# A nanobody against a Virgisporangium P-domain protein

The target is a proprotein convertase P-domain-containing protein from Virgisporangium, possibly a single domain of it.

Target sequence: ASKVTNAASGSPNKLVFTGNIKPTGTPAGTTVYIINPTVLPIADRATVESPITVANAAGNGSRTAQVKVSARHTDRGDLAVFLIAPDGTQYTLKTATSGDDVANLNAAYTVDLSGEVRAGTWKLRVQDQFAGDTGTLDTWNLTI

Starting nanobody, numbered sequentially along the chain: EVQLVESGGGLVQAGGSLRLSCVASGILDYDYYYAWYRQPPGNERDWVATIFQDVTLYADSVKGRFTVSRDNAKNTLYLQMNSLEPEDTATYYCWDGENFIWGQGTLVTVSS

Structure prediction before any mutation:
Amino acid sequence: ASKVTNAASGSPNKLVFTGNIKPTGTPAGTTVYIINPTVLPIADRATVESPITVANAAGNGSRTAQVKVSARHTDRGDLAVFLIAPDGTQYTLKTATSGDDVANLNAAYTVDLSGEVRAGTWKLRVQDQFAGDTGTLDTWNLTI
Amino acid sequence: EVQLVESGGGLVQAGGSLRLSCVASGILDYDYYYAWYRQPPGNERDWVATIFQDVTLYADSVKGRFTVSRDNAKNTLYLQMNSLEPEDTATYYCWDGENFIWGQGTLVTVSS
């Protein structure tokens, strides 16, 4: 393997690189993998946000950036999921869907982030849009 | 269809050691994220350790005491737990982050 993982101080901002250690930063065009493994409760009809801070990474995101999300919930259709860029731009990953009563959300989303400077704090926003159910956001990761 | 089966849990005295195993029904992929989580009684699941390629990460509470590793010939992930404390009592789960698969868990009880 040619990659070494750097951990950011302070959970939940964990960094996993598929590259060499970069003490002064990650160059433009080098893929950055970041995992937030912290479990957050999703209260009924609540919005939660889970951060990933991309530090010391040059350039913009990938046209084929990926967001992987794992959440436990009785009805995944209740959940809407958004990625919030450091400048506040919102990317809709999943809309809530009545009639989708499958338990748990486990999904990978491809999103074009080439218009975004990638350094900064990204947020996964998860909204429970229907009454009666709760869950947890177990983990998510960002590949940019 | 990959399945993950944990084993090796049990009762151990504080200061003791256990090795947990997580056997995959398929091939452990070098490029997949694998992790251990634990759920203490009455609490939410907490992250313990991650292995990705040759890189390992640990929660601060277990750093220096726990080691995650894998044996690709046996399709098995391991969690070596040393210097166990009563606060390590939990059900331990193996996680495949690429296929979104949890194991069924193995209970570890650390008595004082």

All structures here are computed, and the changes in binding are predictions drawn from them that no experiment has checked.

## CDR3 and CDR2 at the K68 and I35 surfaces

The first round makes the replacement F100Y in the binder's CDR3, where the phenylalanine lies against target K68, N106 and A107. The variant ranks about level with the start, so F100 stays. Tyrosine keeps the packing on N106 and A107 and hydrogen-bonds to the A107 backbone, but no longer packs on K68. The pose also shifts, bringing CDR2 onto target F17 and loosening contacts with K14 and V16, so gains and losses may cancel.

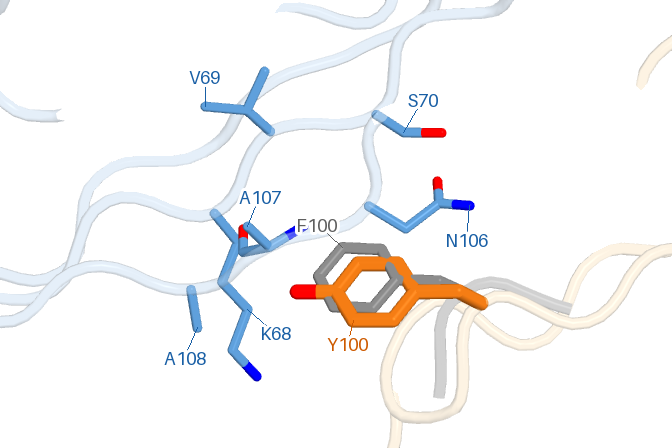
F100Y near target K68, N106 and A107, with the old side chain in gray, the new one in orange and target residues in blue. The close-ups each come from a single predicted structure, whose polar contacts are dashed; the text goes by what most predictions agree on, which may be fewer bonds.

Round 2 tries F100N, exchanging the same ring on K68, N106 and A107 for a small amide. It scores below the starting design, and the complex has no reliable pose. Asparagine probably cannot cover the surface that either aromatic residue does.

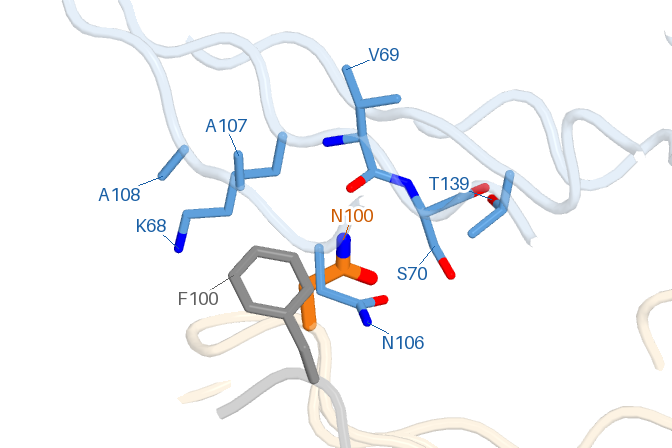
F100N with target K68, S70, N106 and A107.

Next comes T50K in CDR2, at a threonine with no consistent hold on the target. This replacement is predicted to impair binding. The binder's placement becomes uncertain, and I can only suggest that a long, charged side chain is unwelcome near target I35 and P37.

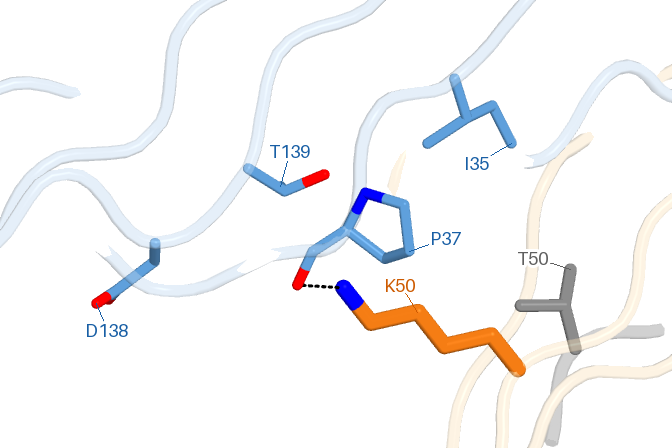
T50K with target I35, P37, D138 and T139.

In round 4, E98R reverses the charge of a CDR3 glutamate that forms a salt bridge with target K68. The design ranks lower and yields no dependable pose. The likely cause is that an attractive pair has become two neighboring positive charges.

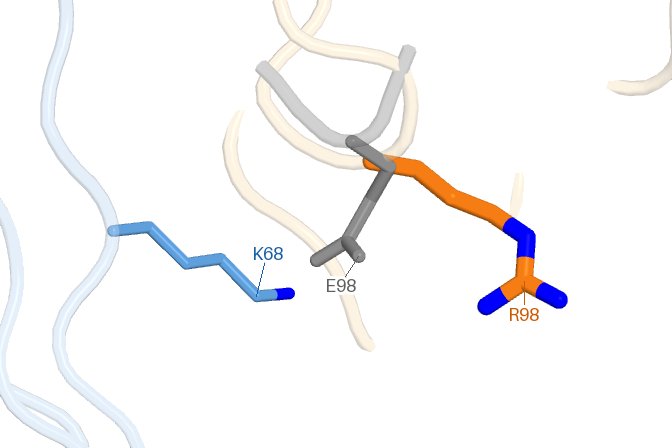
E98R beside target K68.

Round 5 puts a negative charge in place of the binder's loosely engaged threonine, with T50E. It ranks worse than the start, again without a convincing pose. Since both signs of charge fare poorly, the trouble may be the cost of burying a long, charged group here.

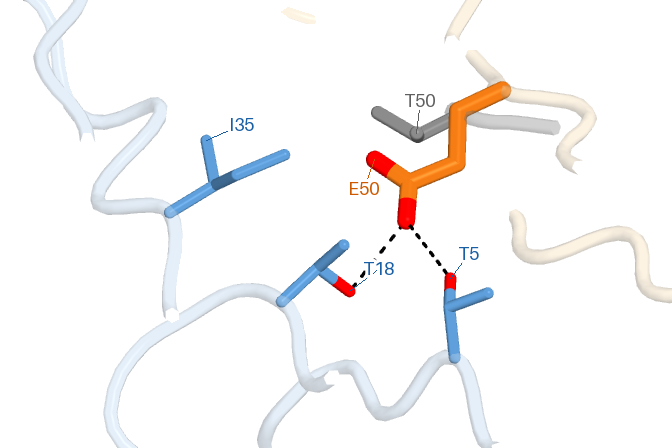
T50E with target T5, T18 and I35.

## The CDR2 loop and its CDR1 and CDR3 neighbors

Round 6 is Q53G, which removes a CDR2 side chain that only grazes target A1 and T18. The variant is predicted to bind more tightly and becomes the best design so far. Glycine makes no lasting target contact, so the contacts do not explain the gain. It may let the loop turn more easily, or simply clear away an awkward side chain.

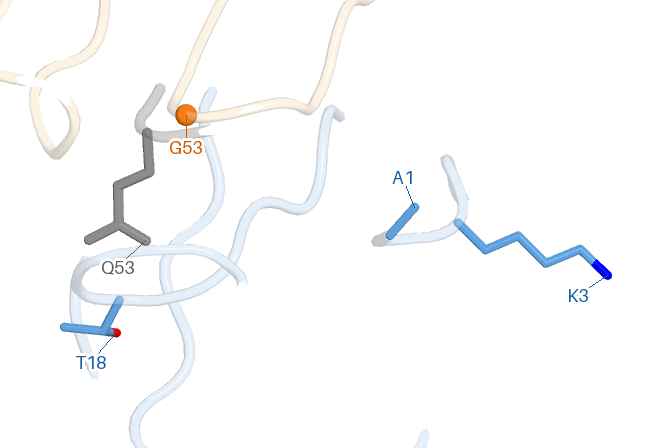
Q53G near target A1, K3 and T18.

On that background, G97A adds a methyl group to a CDR3 glycine that just brushes target K68. It scores below the best design so far. Alanine makes glancing contact with target Y33 and K68, and the binder's own Y33 now packs on the target's Y33. Nothing there clearly explains the drop, though a methyl might restrict the loop while offering no polar interaction in return.

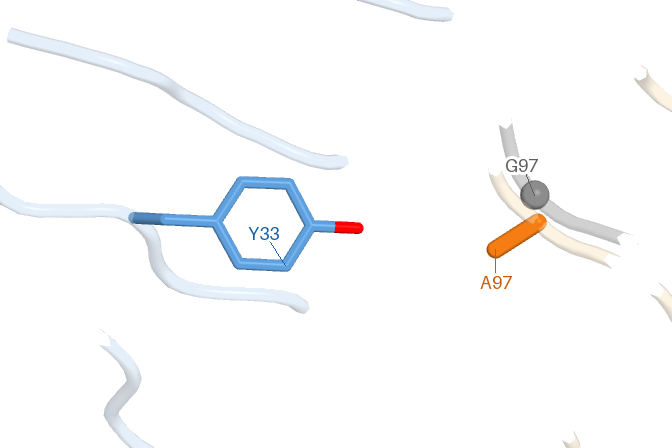
G97A next to target Y33.

Round 8, F52E, replaces the CDR2 phenylalanine that rests on target V16 and T18. The prediction is for weaker binding, and no pose can be trusted. A carboxylate is presumably a poor substitute for a ring on this largely nonpolar patch.

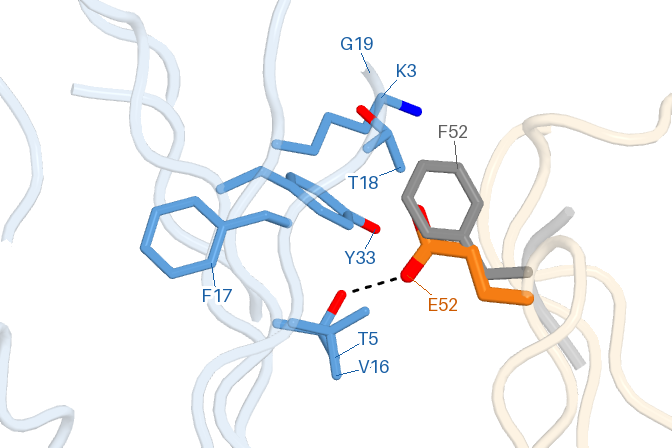
F52E with target V16, F17, T18 and Y33.

Y30R follows in CDR1. This tyrosine touches target A1 in the starting design but has no persistent contact in the best design so far. The ranking is essentially unchanged, and Y30 is kept. Arginine finds no regular partner either, which suggests that the position contributes little to the interface.

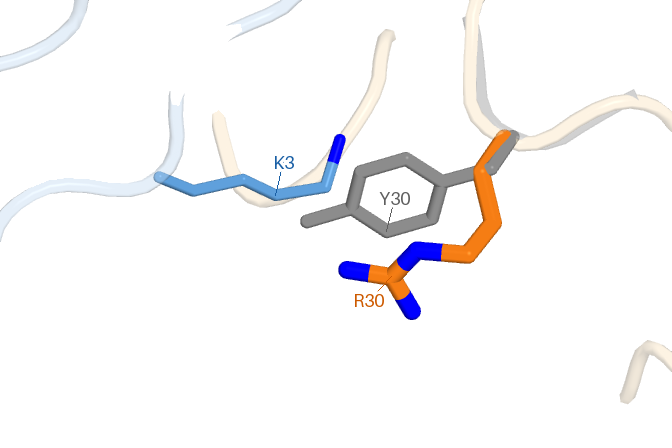
Y30R near target K3, with the old binder superimposed on the new pose.

Round 10 adds a hydroxyl to the binder's ring on target V16 and T18, with F52Y. It scores about the same and is not adopted. Tyrosine still packs on V16, although no longer on T18. The ring seems to preserve enough nonpolar contact, while the hydroxyl brings no evident benefit.

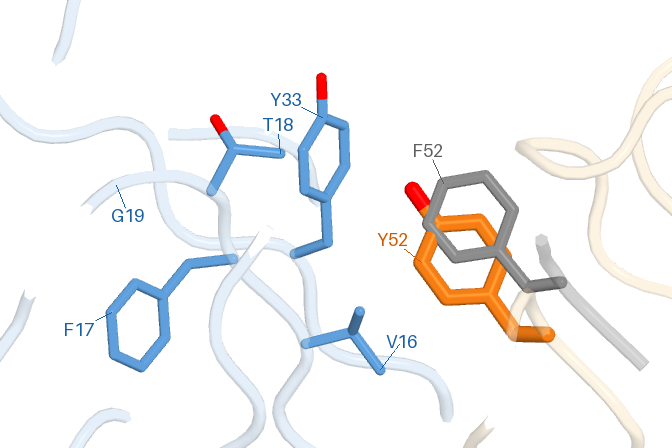
F52Y with target V16, F17, T18 and Y33.

In round 11, D31E lengthens a CDR1 aspartate that has no stable target contact. It ranks neither higher nor lower to any real degree, so D31 remains. The glutamate is similarly unengaged. The pose moves and binder F52 picks up target Y33, apparently without a net advantage.

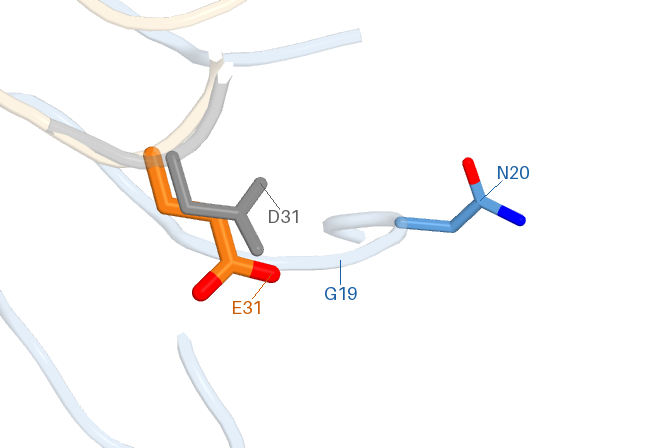
D31E near target G19 and N20.

## CDR3 along the K68 and N141 strands

Round 12 tests F100T, putting a short, branched side chain where the binder's phenylalanine covers target K68, N106 and A107. It is predicted to impair binding, and the model cannot place the binder with confidence. With tyrosine tolerated and both asparagine and threonine disfavored, this site appears to need a broad aromatic face.

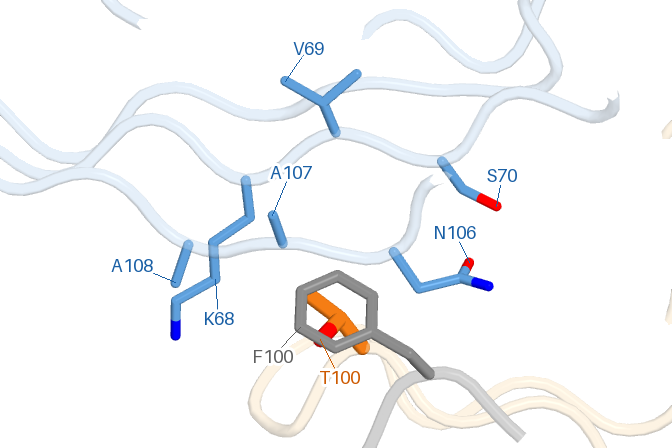
F100T with target K68, S70, N106 and A107.

Round 13 introduces G97D at the CDR3 glycine that lightly touches target K68. The design ranks far higher and, now carrying Q53G/G97D, takes over as the best design so far. Binder D97 hydrogen-bonds to target N141, and its backbone makes a hydrogen bond to K68. These bonds plausibly fasten CDR3 to the neighboring target strands, which alanine did not do. The nearby lysine may also favor a negative charge, although no salt bridge from D97 appears in this model.

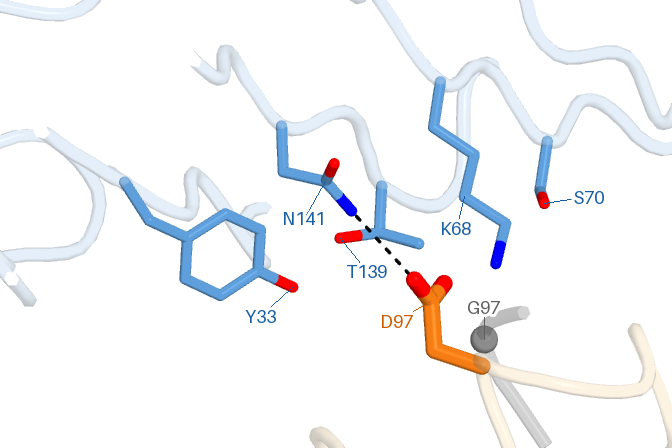
G97D among target Y33, K68, S70, T139 and N141.

## The I35 patch and its borders

Round 14 makes F52I in CDR2. In the best design so far, the phenylalanine has come to lie on target F17 and Y33. The replacement is predicted to improve binding and is carried forward. Isoleucine packs on target L15, F17 and I35, and its compact, branched shape probably fits among them better than a flat ring. That agrees with a nonpolar preference at position 52, although glutamate and tyrosine were tried before G97D, with the ring sitting differently.

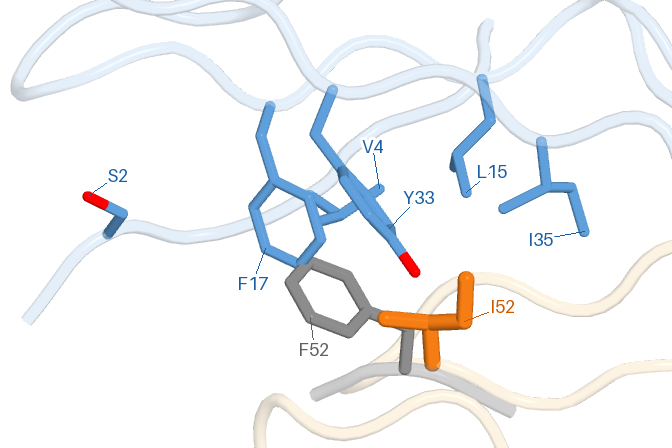
F52I with target L15, F17, Y33 and I35.

Round 15, Y33K, changes the binder's CDR1 tyrosine, which packs on target I35 and T139 and hydrogen-bonds to T139. It scores far below the best design so far. Lysine gives up those contacts and lies against target Y33. In the shifted pose, binder Y37 loses its hold on target P37 and V39, and binder T50 leaves I35. A new hydrogen bond from binder Y37 to T139 and a salt bridge from binder E44 to target R72 do not compensate. The tyrosine probably both fills this site and positions its neighbors.

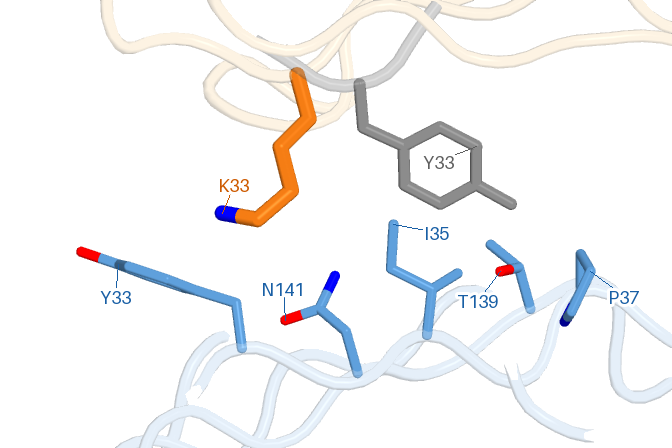
Binder Y33K with target Y33, I35, P37 and T139.

In round 16, T50I replaces the CDR2 threonine, which by now packs on target I35. The two designs rank about equally, so threonine stays. Isoleucine packs on target P37, and as the pose adjusts, binder L57 moves from I35 to T18 and the salt bridge to K68 passes from binder E98 to D97. This looks like an even exchange. Position 50 seems to accept uncharged, branched residues more readily than the charged ones tried earlier.

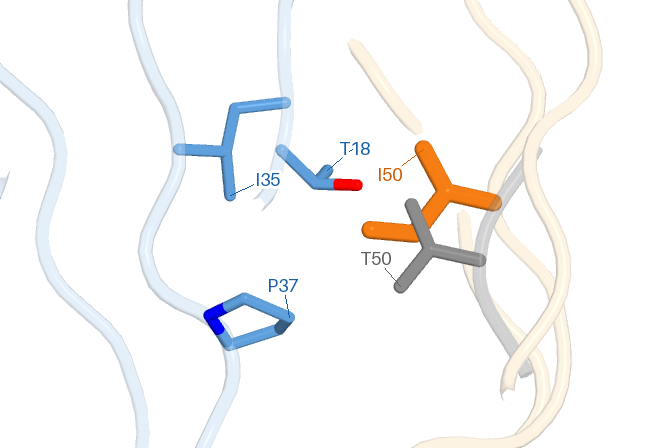
T50I with target T18, I35 and P37.

Round 17 is D97Q, at the CDR3 aspartate that hydrogen-bonds to target N141 and, through its backbone, to K68. The variant is predicted to bind much more weakly. Glutamine still bonds to N141 and packs on I35, but the pose shifts and the backbone bond to K68 moves to binder E98. Binder Y33 loses its hydrogen bond to T139, and T50 and L57 come off I35. Reaching N141 is evidently not enough: the short reach of aspartate, its charge, or both may keep the surrounding contacts aligned.

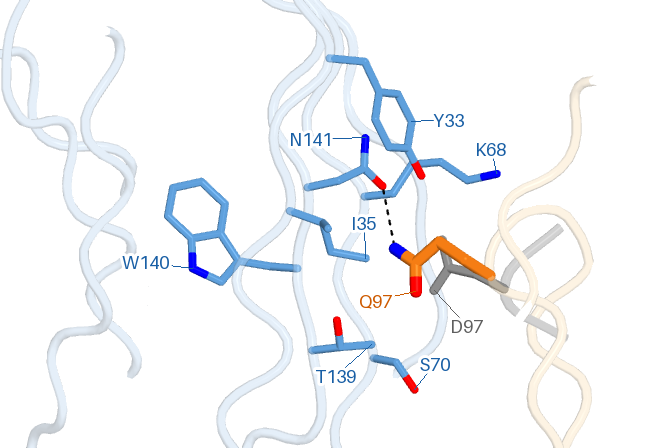
D97Q with target I35, K68, T139 and N141.

## The whole interface

The best design overall carries F52I/Q53G/G97D. It ranks far above the start, and its interface is predicted with confidence.

Final sequence: EVQLVESGGGLVQAGGSLRLSCVASGILDYDYYYAWYRQPPGNERDWVATIIGDVTLYADSVKGRFTVSRDNAKNTLYLQMNSLEPEDTATYYCWDDENFIWGQGTLVTVSS

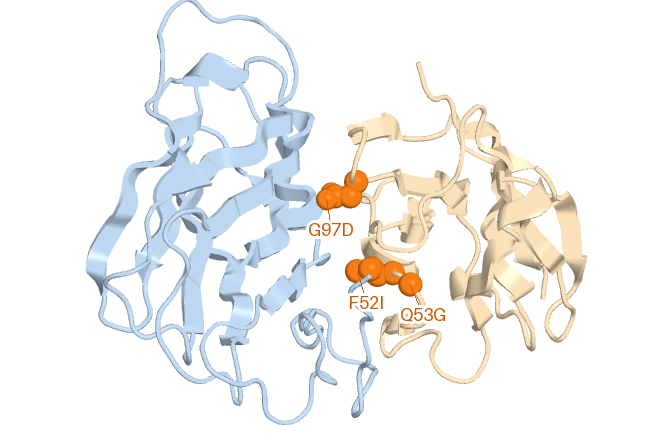
The final complex, with the target in pale blue, the binder in pale orange and side chains that differ from the start as orange spheres.

The predictions favor a binder that combines precise polar contacts around target K68 and N141 with nonpolar packing around I35. In CDR3, that means aspartate at 97, which gives the largest gain, an acidic residue at 98 to pair with K68, and an aromatic ring at 100 over K68, N106 and A107.

On the I35 side, they favor tyrosine at binder position 33, supplying both packing and a hydrogen bond to target T139. Position 52 wants a hydrophobic side chain, with isoleucine the best of those tried against target L15, F17 and I35. Threonine or isoleucine suits 50, and glycine is preferred to glutamine at 53. Positions 30 and 31 seem indifferent to the replacements tried.

Binder Y37, W47, V55, L57, W95 and W102 also pack on the target in the final model, and binder R45 lies against target R72 despite their like charges. None of these was varied, so their preferences are unknown.

The changes to avoid, on these predictions, are lysine at binder position 33, either charge at 50, glutamate at 52, alanine or glutamine at 97, arginine at 98, and small polar residues at 100.